# Nanobody designs against cingulin

The target was cingulin from Limosilactobacillus equigenerosi.

Target sequence: MDKSELQQVQAALASEKEAYQKENQRVKDVLEEMVSVRNQLHDDYEGILDNTLALLTDEEDAELRKLAIQKYEQADSELMEGYRSAFSKTMDEWEDFKVTSRRKQAKLEDQIMTLKRKEK

Starting nanobody, numbered sequentially along the chain: QVQLVESGGGLVQPGGSLRLSCAASGFTVSDYTMAWFRQAPGKEREGVSWLIGDVGLTTYVDSVKDRFTISRHNANNTVYLQMNMLKPEDTAIYYCAASERSIGFSSAEYYDYWGQGTQVTVSS

Predicted structure:
């Protein structure tokens, strides 16, 4: 079945817009999972510290309590750093996709404008 | 000059609703991580909700999940926090904050720009 050149370019633009929305949703899903995992591990670390401190209640345990707190703080800091790095990398990949997709859409939009002038 | 201006706070009964607004100038809200923080008397400032950059992911602290909704309207460069089913423990000064970094949540130290705060009081 033969379609006009205008209809073909309009379909291509619609396809690129759909691909843009699908990639946006995919990136949101990935980032949401990163947030969820980071939050769960943070809660787990905090729970481990709380349980450990509940066992270290005597005056003679003072240095062990201090060590447990230091280890928790280090682990939580490393968790946050890893989270930020992965999150930033994913956002960079999204930005690259966005630039490419916007360029493709702008080119198709220019083609539509040119073809519409020819039909008038 | 970056500026954030909050509005919409007030006194409301438990179960009530309020909508906070954060009007931004000097940057585009969709390019930043926008967040709402709150500080109750005698407590540290805590994050409430986040809206991450142009990707548009929203996240919430568990205590407000399903009750609060963060959103933005790019045409007027404004971020909103719709607060429903308010409880006395939601009483706090609410702050709008912005970070150029794409971060999903974080403590207050990672946010560069802050509003003046708006008081929300939930009381019988």
């Amino acid at each position: 079945m033969d379609k006009s050149e205008l209809q073909q370019v309009q379909a291509a633009l619609a396809s690129e817009k759909e691909a843009y929305q699908k990639e946006n949703q995919r990136v949101k899903d990935v980032l949401e999972e990163m947030v969820s995992v980071r939050n769960q591990l943070h809660d787990d670390y905090e729970g481990i510290l709380d349980n450990t401190l509940a066992l270290l209640t005597d005056e003679e345990d003072a240095e062990l309590r201090k060590l447990a707190i230091q280890k928790y703080e280090q682990a939580d800091s490393e968790l946050m750093e890893g989270y930020r790095s992965a999150f930033s990398k994913t956002m960079d990949e999204w930005e690259d996709f966005k630039v490419t997709s916007r360029r493709k859409q702008a080119k198709l939009e220019d083609q539509i404008m040119t073809l519409k002038r020819k039909e008038k | 000059q970056v500026q954030l201006v909050e509005s919409g706070g007030g006194l409301v009964q438990p179960g009530g609703s309020l909508r906070l607004s954060c009007a931004a100038s000097g940057f585009t809200v969709s390019d930043y991580t926008m967040a709402w923080f709150r500080q109750a008397p005698g407590k540290e400032r805590e994050g409430v909700s986040w809206l991450i950059g142009d990707v548009g992911l929203t996240t919430y602290v568990d205590s407000v999940k399903d009750r609060f909704t963060i959103s933005r309207h790019n045409a007027n460069n404004t971020v909103y926090l719709q607060m429903n089913m308010l409880k006395p423990e939601d009483t706090a000064i609410y702050y709008c904050a912005a970070s150029e970094r794409s971060i999903g949540f974080s403590s207050a130290e990672y946010y560069d720009y802050w509003g003046q705060g708006t008081q929300v009081t939930v009381s019988s």

All structures and binding outcomes described here were computed, not measured.

## Design 1: G to D at position 56

Binder G56, in CDR2, only grazed target K28. Changing it to D gave a design that was predicted to bind worse, and the starting sequence remained the working design.

No reliable pose emerged, so the contacts of D56 were unknown. An acid near a lysine might have formed a salt bridge, but that proximity brought no predicted benefit here.

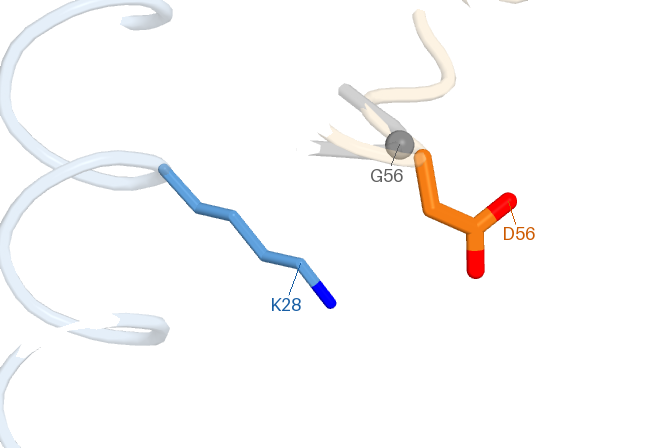
G to D at binder position 56, with the old residue in gray, the new side chain in orange and target K28 in blue. Dashes in these pictures mark polar contacts in a single prediction; the text goes by what most predictions agree on, which may be fewer bonds.

## Design 2: G to V at position 56

The same glycine, at the fringe of target K28, was changed to V. This design was also predicted to bind worse than the working design and was set aside.

The binder could not be placed with confidence. Since both a charged and a nonpolar replacement had fared poorly, the starting loop may have benefited from glycine's small size or backbone freedom.

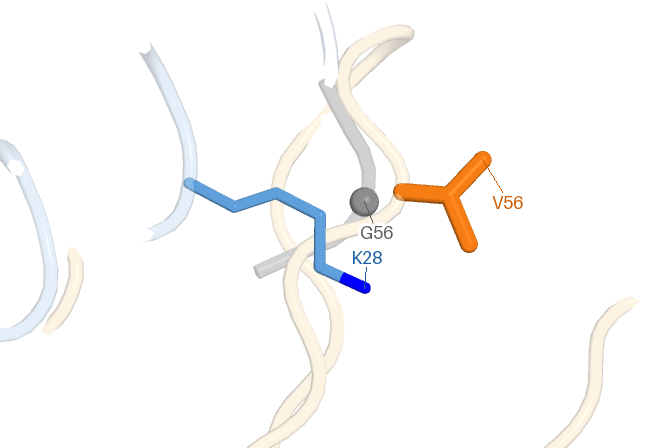
G to V at binder position 56, beside target K28.

## Design 3: G to Y at position 56 and S to Y at position 106

Tyrosine replaced both binder G56, which brushed target K28, and binder S106 in CDR3, which lightly touched target R84. Predicted binding was worse, and neither change was kept.

There was no dependable pose to inspect. Large rings might have crowded the edges of the interface, but their separate effects could not be told apart.

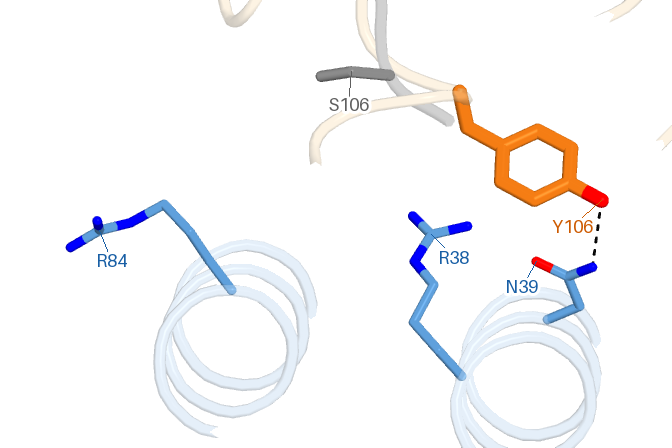
S to Y at binder position 106, with target R38, N39 and R84.

## Design 4: L to D at position 57 and S to T at position 106

Binder L57, which lay against target L31 and E32, became D, while binder S106, in marginal contact with target R84, became T. The pair was predicted to bind far worse, leaving the working design unchanged.

The new contacts were too uncertain to read. On chemical grounds D57 was the likelier cause, since it would remove nonpolar surface from target L31 and put a negative charge near target E32. Neither change was tested alone.

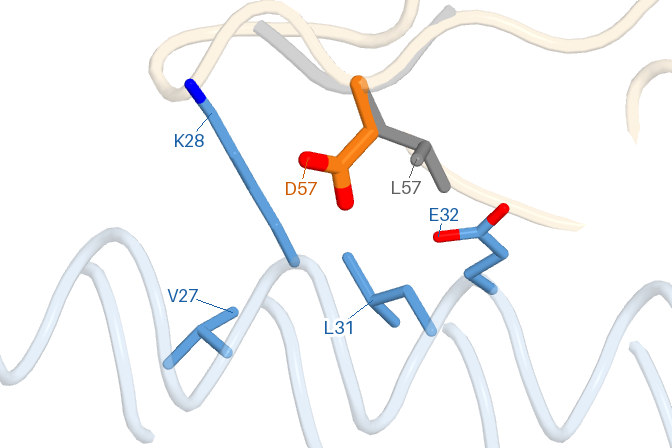
L to D at binder position 57, with the variant overlaid on the earlier pose beside target V27, K28, L31 and E32.

## Design 5: L to P at position 57 and Y to L at position 110

Proline replaced binder L57, the neighbor of target L31 and E32. Leucine replaced binder Y110, a CDR3 residue that rested on target R84 and hydrogen-bonded to it. The design was predicted to bind worse and was dropped.

It gave no trustworthy pose. Proline restricts the backbone, and a leucine side chain cannot make tyrosine's hydrogen bond, so either change could have contributed.

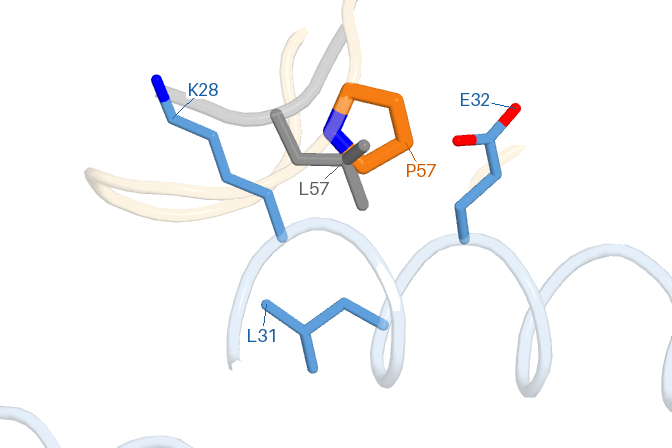
L to P at binder position 57, with target K28, L31 and E32.

## Design 6: V to L at position 55 and S to D at position 106

Binder V55 in CDR2 sat against target V27, L31 and M91 and made a backbone hydrogen bond to target N24. It was changed to L, and binder S106, which skimmed target R84, was changed to D. This combination was predicted to bind better and became the working design.

L55 still met target V27 and M91, and now reached K28 and W94 in place of N24 and L31. D106 formed a salt bridge with target R38. Elsewhere, binder I103 gained contact with target S88, and binder F105 exchanged target R38 for F87. The longer leucine may have filled the nonpolar patch more fully, and the acid may have suited the nearby arginines, but the credit could not be divided.

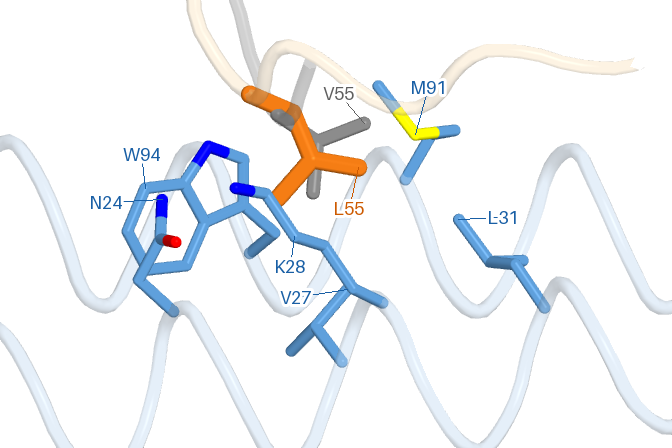
V to L at binder position 55, among target N24, V27, K28, L31, M91 and W94.

## Design 7: L to F at position 57

Binder L57, still in contact with target L31 and E32, was changed to F. The result was predicted to bind better, and F57 joined L55 and D106 in the working design.

The ring kept the leucine's partners and added target K28, V35 and F87. It probably helped by spanning nonpolar residues from two helical stretches of the target. That reading also fitted the poorer predictions for designs carrying D or P here, since neither offers such a broad hydrophobic face.

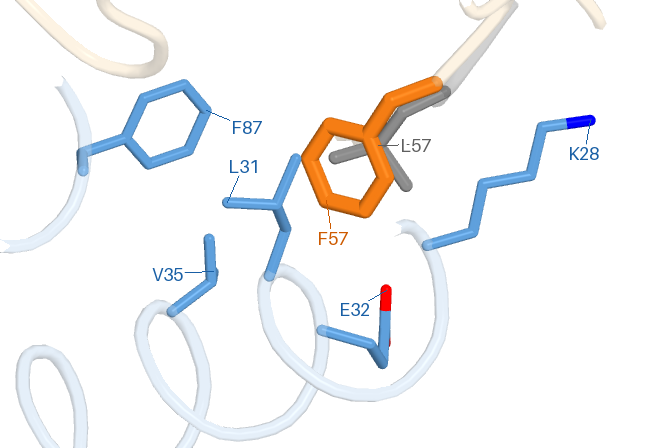
L to F at binder position 57, with target K28, L31, E32, V35 and F87.

## Design 8: G to F at position 56 and D to H at position 106

Binder G56, just within reach of target K28, became F. Binder D106, whose salt bridge in the working design was now with target R84, became H. Binding was predicted to be far worse, and both changes were discarded.

The complex could not be modelled with confidence. Bulk at position 56 and a poor fit of histidine near the target arginines were both possible causes, and this design did not distinguish them.

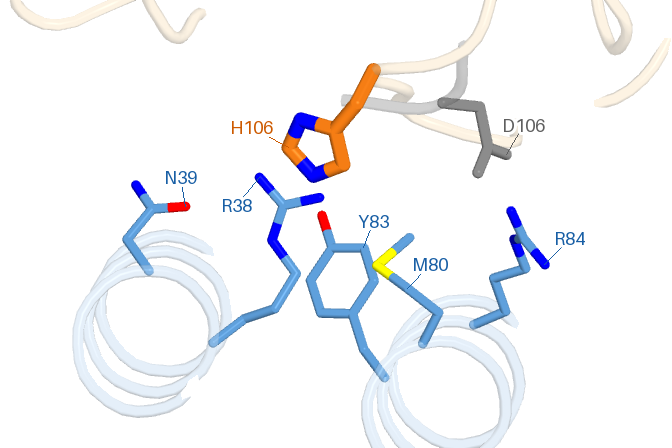
D to H at binder position 106, with the variant overlaid on the earlier pose near target R38, N39, M80, Y83 and R84.

## Design 9: G to D at position 56 and D to S at position 106

Binder G56, with its faint contact to target K28, was changed to D, and binder D106, salt-bridged to target R84, was returned to S. This design was predicted to bind better. The working design now carried L55, D56 and F57, with the original S106.

Neither new residue held a consistent contact with the target. Binder T59 gained packing against target F87, while binder S102 gained a backbone hydrogen bond to target E95 and a hydrogen bond to K98. Binder L55 lost a contact it had acquired with target N24.

Contacts at the changed positions did not explain the gain, which may have come from a small adjustment of the loops. D56 alone had been unfavorable in design 1, so its effect may have depended on the surrounding sequence, or the return to S106 may have outweighed its cost.

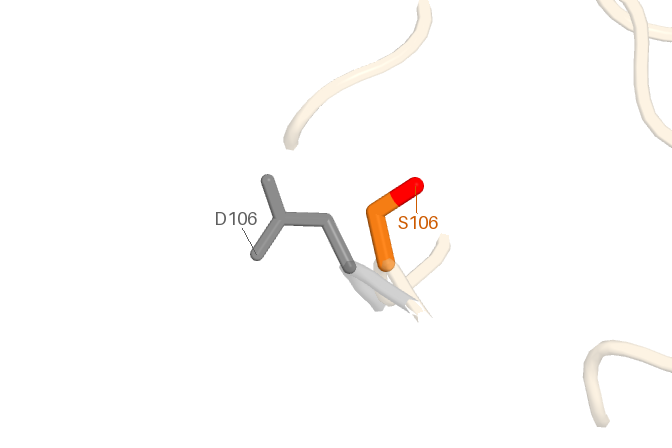
D to S at binder position 106, with the old binder overlaid on the new pose and no target residue near enough to draw.

## Design 10: G to D at position 104

Binder G104 in CDR3 made only glancing contact with target F87 and M91. With D in its place, the nanobody was predicted to bind far worse, so the glycine stayed.

D104 lay against target R84 and formed a salt bridge with it, but the binder moved. Binder F57 gained contact with target K28, as did binder S102 with target M91. Meanwhile, binder D54 lost its backbone hydrogen bond to target N24 and both its hydrogen bond and packing with W94. The likely inference was that making room for aspartate disturbed CDR2 contacts worth more than the new salt bridge.

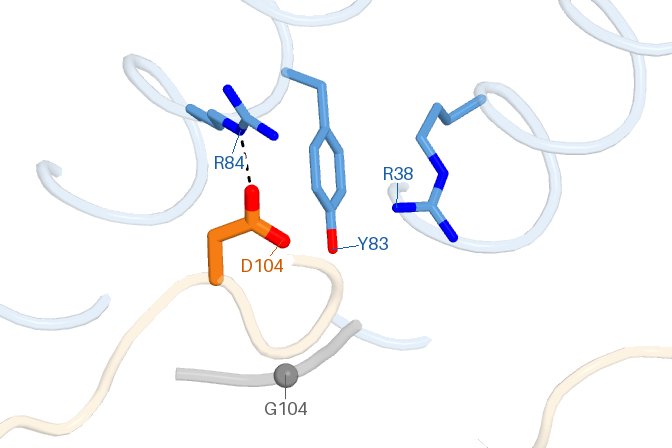
G to D at binder position 104, with the old binder overlaid on the new pose beside target R38, Y83 and R84.

## Design 11: G to D at position 104 and S to G at position 107

Binder G104, at the edge of target F87 and M91, again became D. Binder S107, which had no lasting target contact, became G. The design was predicted to bind far worse than the working design and was not retained.

Here D104 hydrogen-bonded to target Y83 and rested on F87. In the displaced pose, binder Y110 gained a hydrogen bond to target R84, but binder D54 lost the same links to target N24 and W94 and approached the like charge of E95. Any flexibility added by G107 appeared insufficient to accommodate the aspartate.

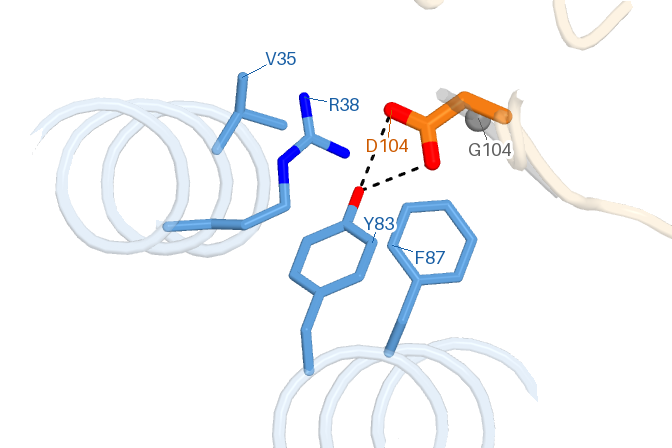
G to D at binder position 104, with the old binder overlaid on the new pose near target V35, R38, Y83 and F87.

## Design 12: G to D at position 104 and E to P at position 109

Aspartate replaced binder G104, which brushed target F87 and M91, and proline replaced binder E109, which had no regular partner on the target. The prediction was for far worse binding, and the working design stood.

Neither new residue engaged the target consistently. The pose moved, bringing binder I52 against target M91 and binder D62 close to the similarly charged target D43. Binder D54 again lost its hold on target N24 and W94, which pointed to the shared change at position 104 as the likely cause.

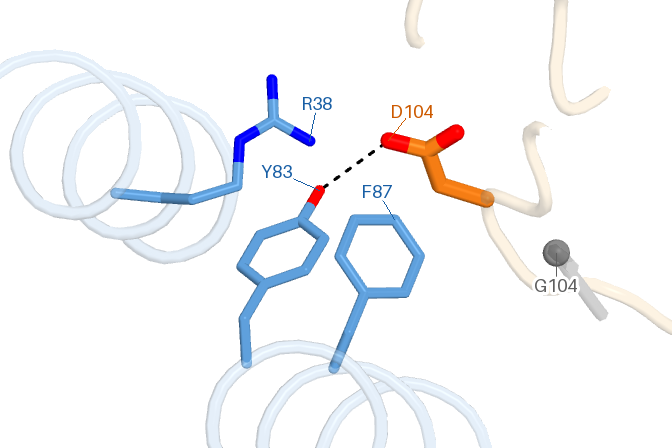
G to D at binder position 104, with target R38, Y83 and F87.

## Design 13: I to N at position 52 and G to D at position 104

Binder I52 in CDR2, which leaned on target F87, became N. Binder G104, lightly touching target F87 and M91, became D. This pair was predicted to bind far worse and was rejected.

N52 scarcely reached target M91, while D104 packed and formed a salt bridge with target R84. Binder D54 lost its hydrogen bond to target W94, binder T59 left target F87, and binder F105 left target Y83. The salt bridge again seemed a poor trade for contacts with the target's aromatic residues.

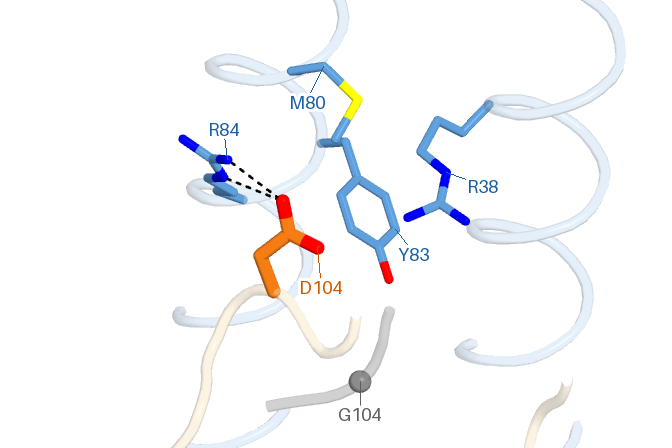
G to D at binder position 104, with the old binder overlaid on the new pose among target R38, M80, Y83 and R84.

## Design 14: I to N at position 52 and L to V at position 55

Binder I52, in contact with target F87, was changed to N. Binder L55, nestled among target V27, K28, M91 and W94, was returned to V. The nanobody was predicted to bind far worse, so I52 and L55 were kept.

No pose was reliable enough to interpret. Both changes reduced the nonpolar surface of CDR2, which plausibly left the target's hydrophobic patch less well covered.

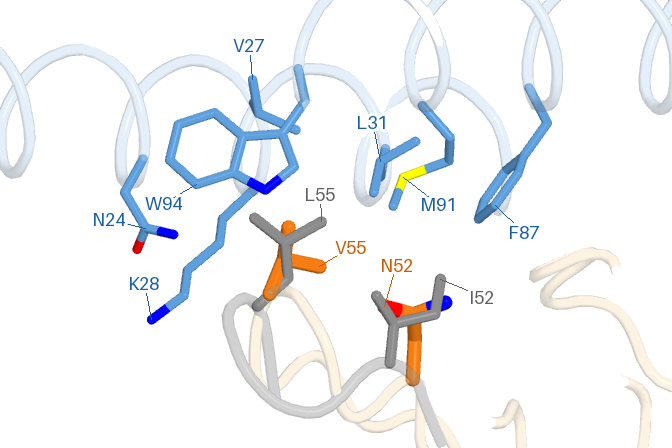
L to V at binder position 55 and I to N at position 52, with target N24, V27, K28, L31, F87, M91 and W94.

## Design 15: I to N at position 52 and E to P at position 109

Asparagine replaced binder I52, the partner of target F87, and proline replaced binder E109, which made no persistent target contact. This design was predicted to bind worse, and neither change was carried forward.

N52 lay against target M91 instead of F87, and P109 found no stable partner. A polar amide probably suited this nonpolar surface less than isoleucine did. Every design containing N52 agreed with that reading, although the change was never tested alone.

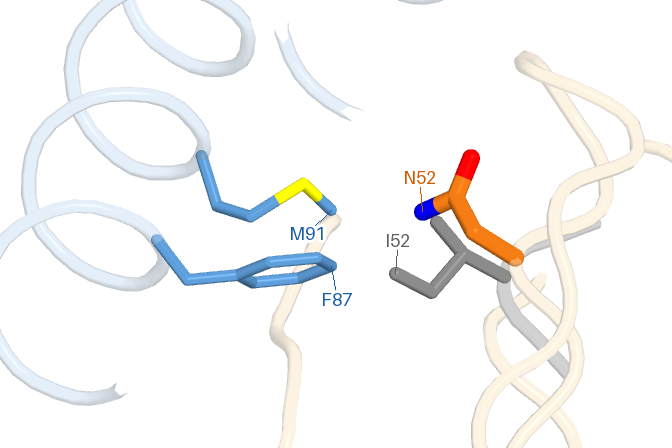
I to N at binder position 52, with target F87 and M91.

## The best design and what the target favored

Design 9 was the best overall. It differed from the start by V to L at position 55, G to D at position 56 and L to F at position 57. It was predicted to bind far better than the starting nanobody, with moderate confidence in the modelled interface.

Final sequence: QVQLVESGGGLVQPGGSLRLSCAASGFTVSDYTMAWFRQAPGKEREGVSWLIGDLDFTTYVDSVKDRFTISRHNANNTVYLQMNMLKPEDTAIYYCAASERSIGFSSAEYYDYWGQGTQVTVSS

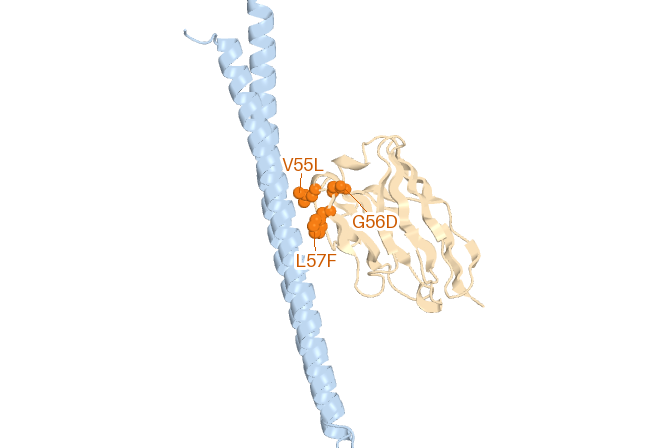
The whole final complex, with the target in pale blue, the binder in pale orange and the side chains that differ from the start as orange spheres.

The predictions favored hydrophobic side chains across the target's helical face. Binder L55 covered target V27, K28, M91 and W94, while binder F57 covered target L31, E32, V35 and F87. The aromatic ring at position 57 was the only improvement isolated by a single change. Binder I52, T59 and F105 also converged on target F87, with F105 extending to Y83 and R84.

Polar contacts bordered this core. Binder D54 hydrogen-bonded to target N24 and W94 and formed a salt bridge with K98, and binder S102 hydrogen-bonded to target E95 and K98. In the binder framework, D62 paired with target R38, although binder K65 placed a like charge nearby. These positions, like 59 and 105, were never varied, so their roles rested on the modelled contacts alone.

Overall, the predictions favored a nonpolar residue at binder position 52, leucine at 55, phenylalanine at 57 and glycine at 104, with the contacts of D54 left intact. They disfavored aspartate at 104, even when it made a salt bridge, as well as designs carrying N at 52, D or P at 57, or V, Y or F at 56. Aspartate at 56 was favored only in combination with L55, F57 and S106, and in that setting position 106 needed no salt bridge.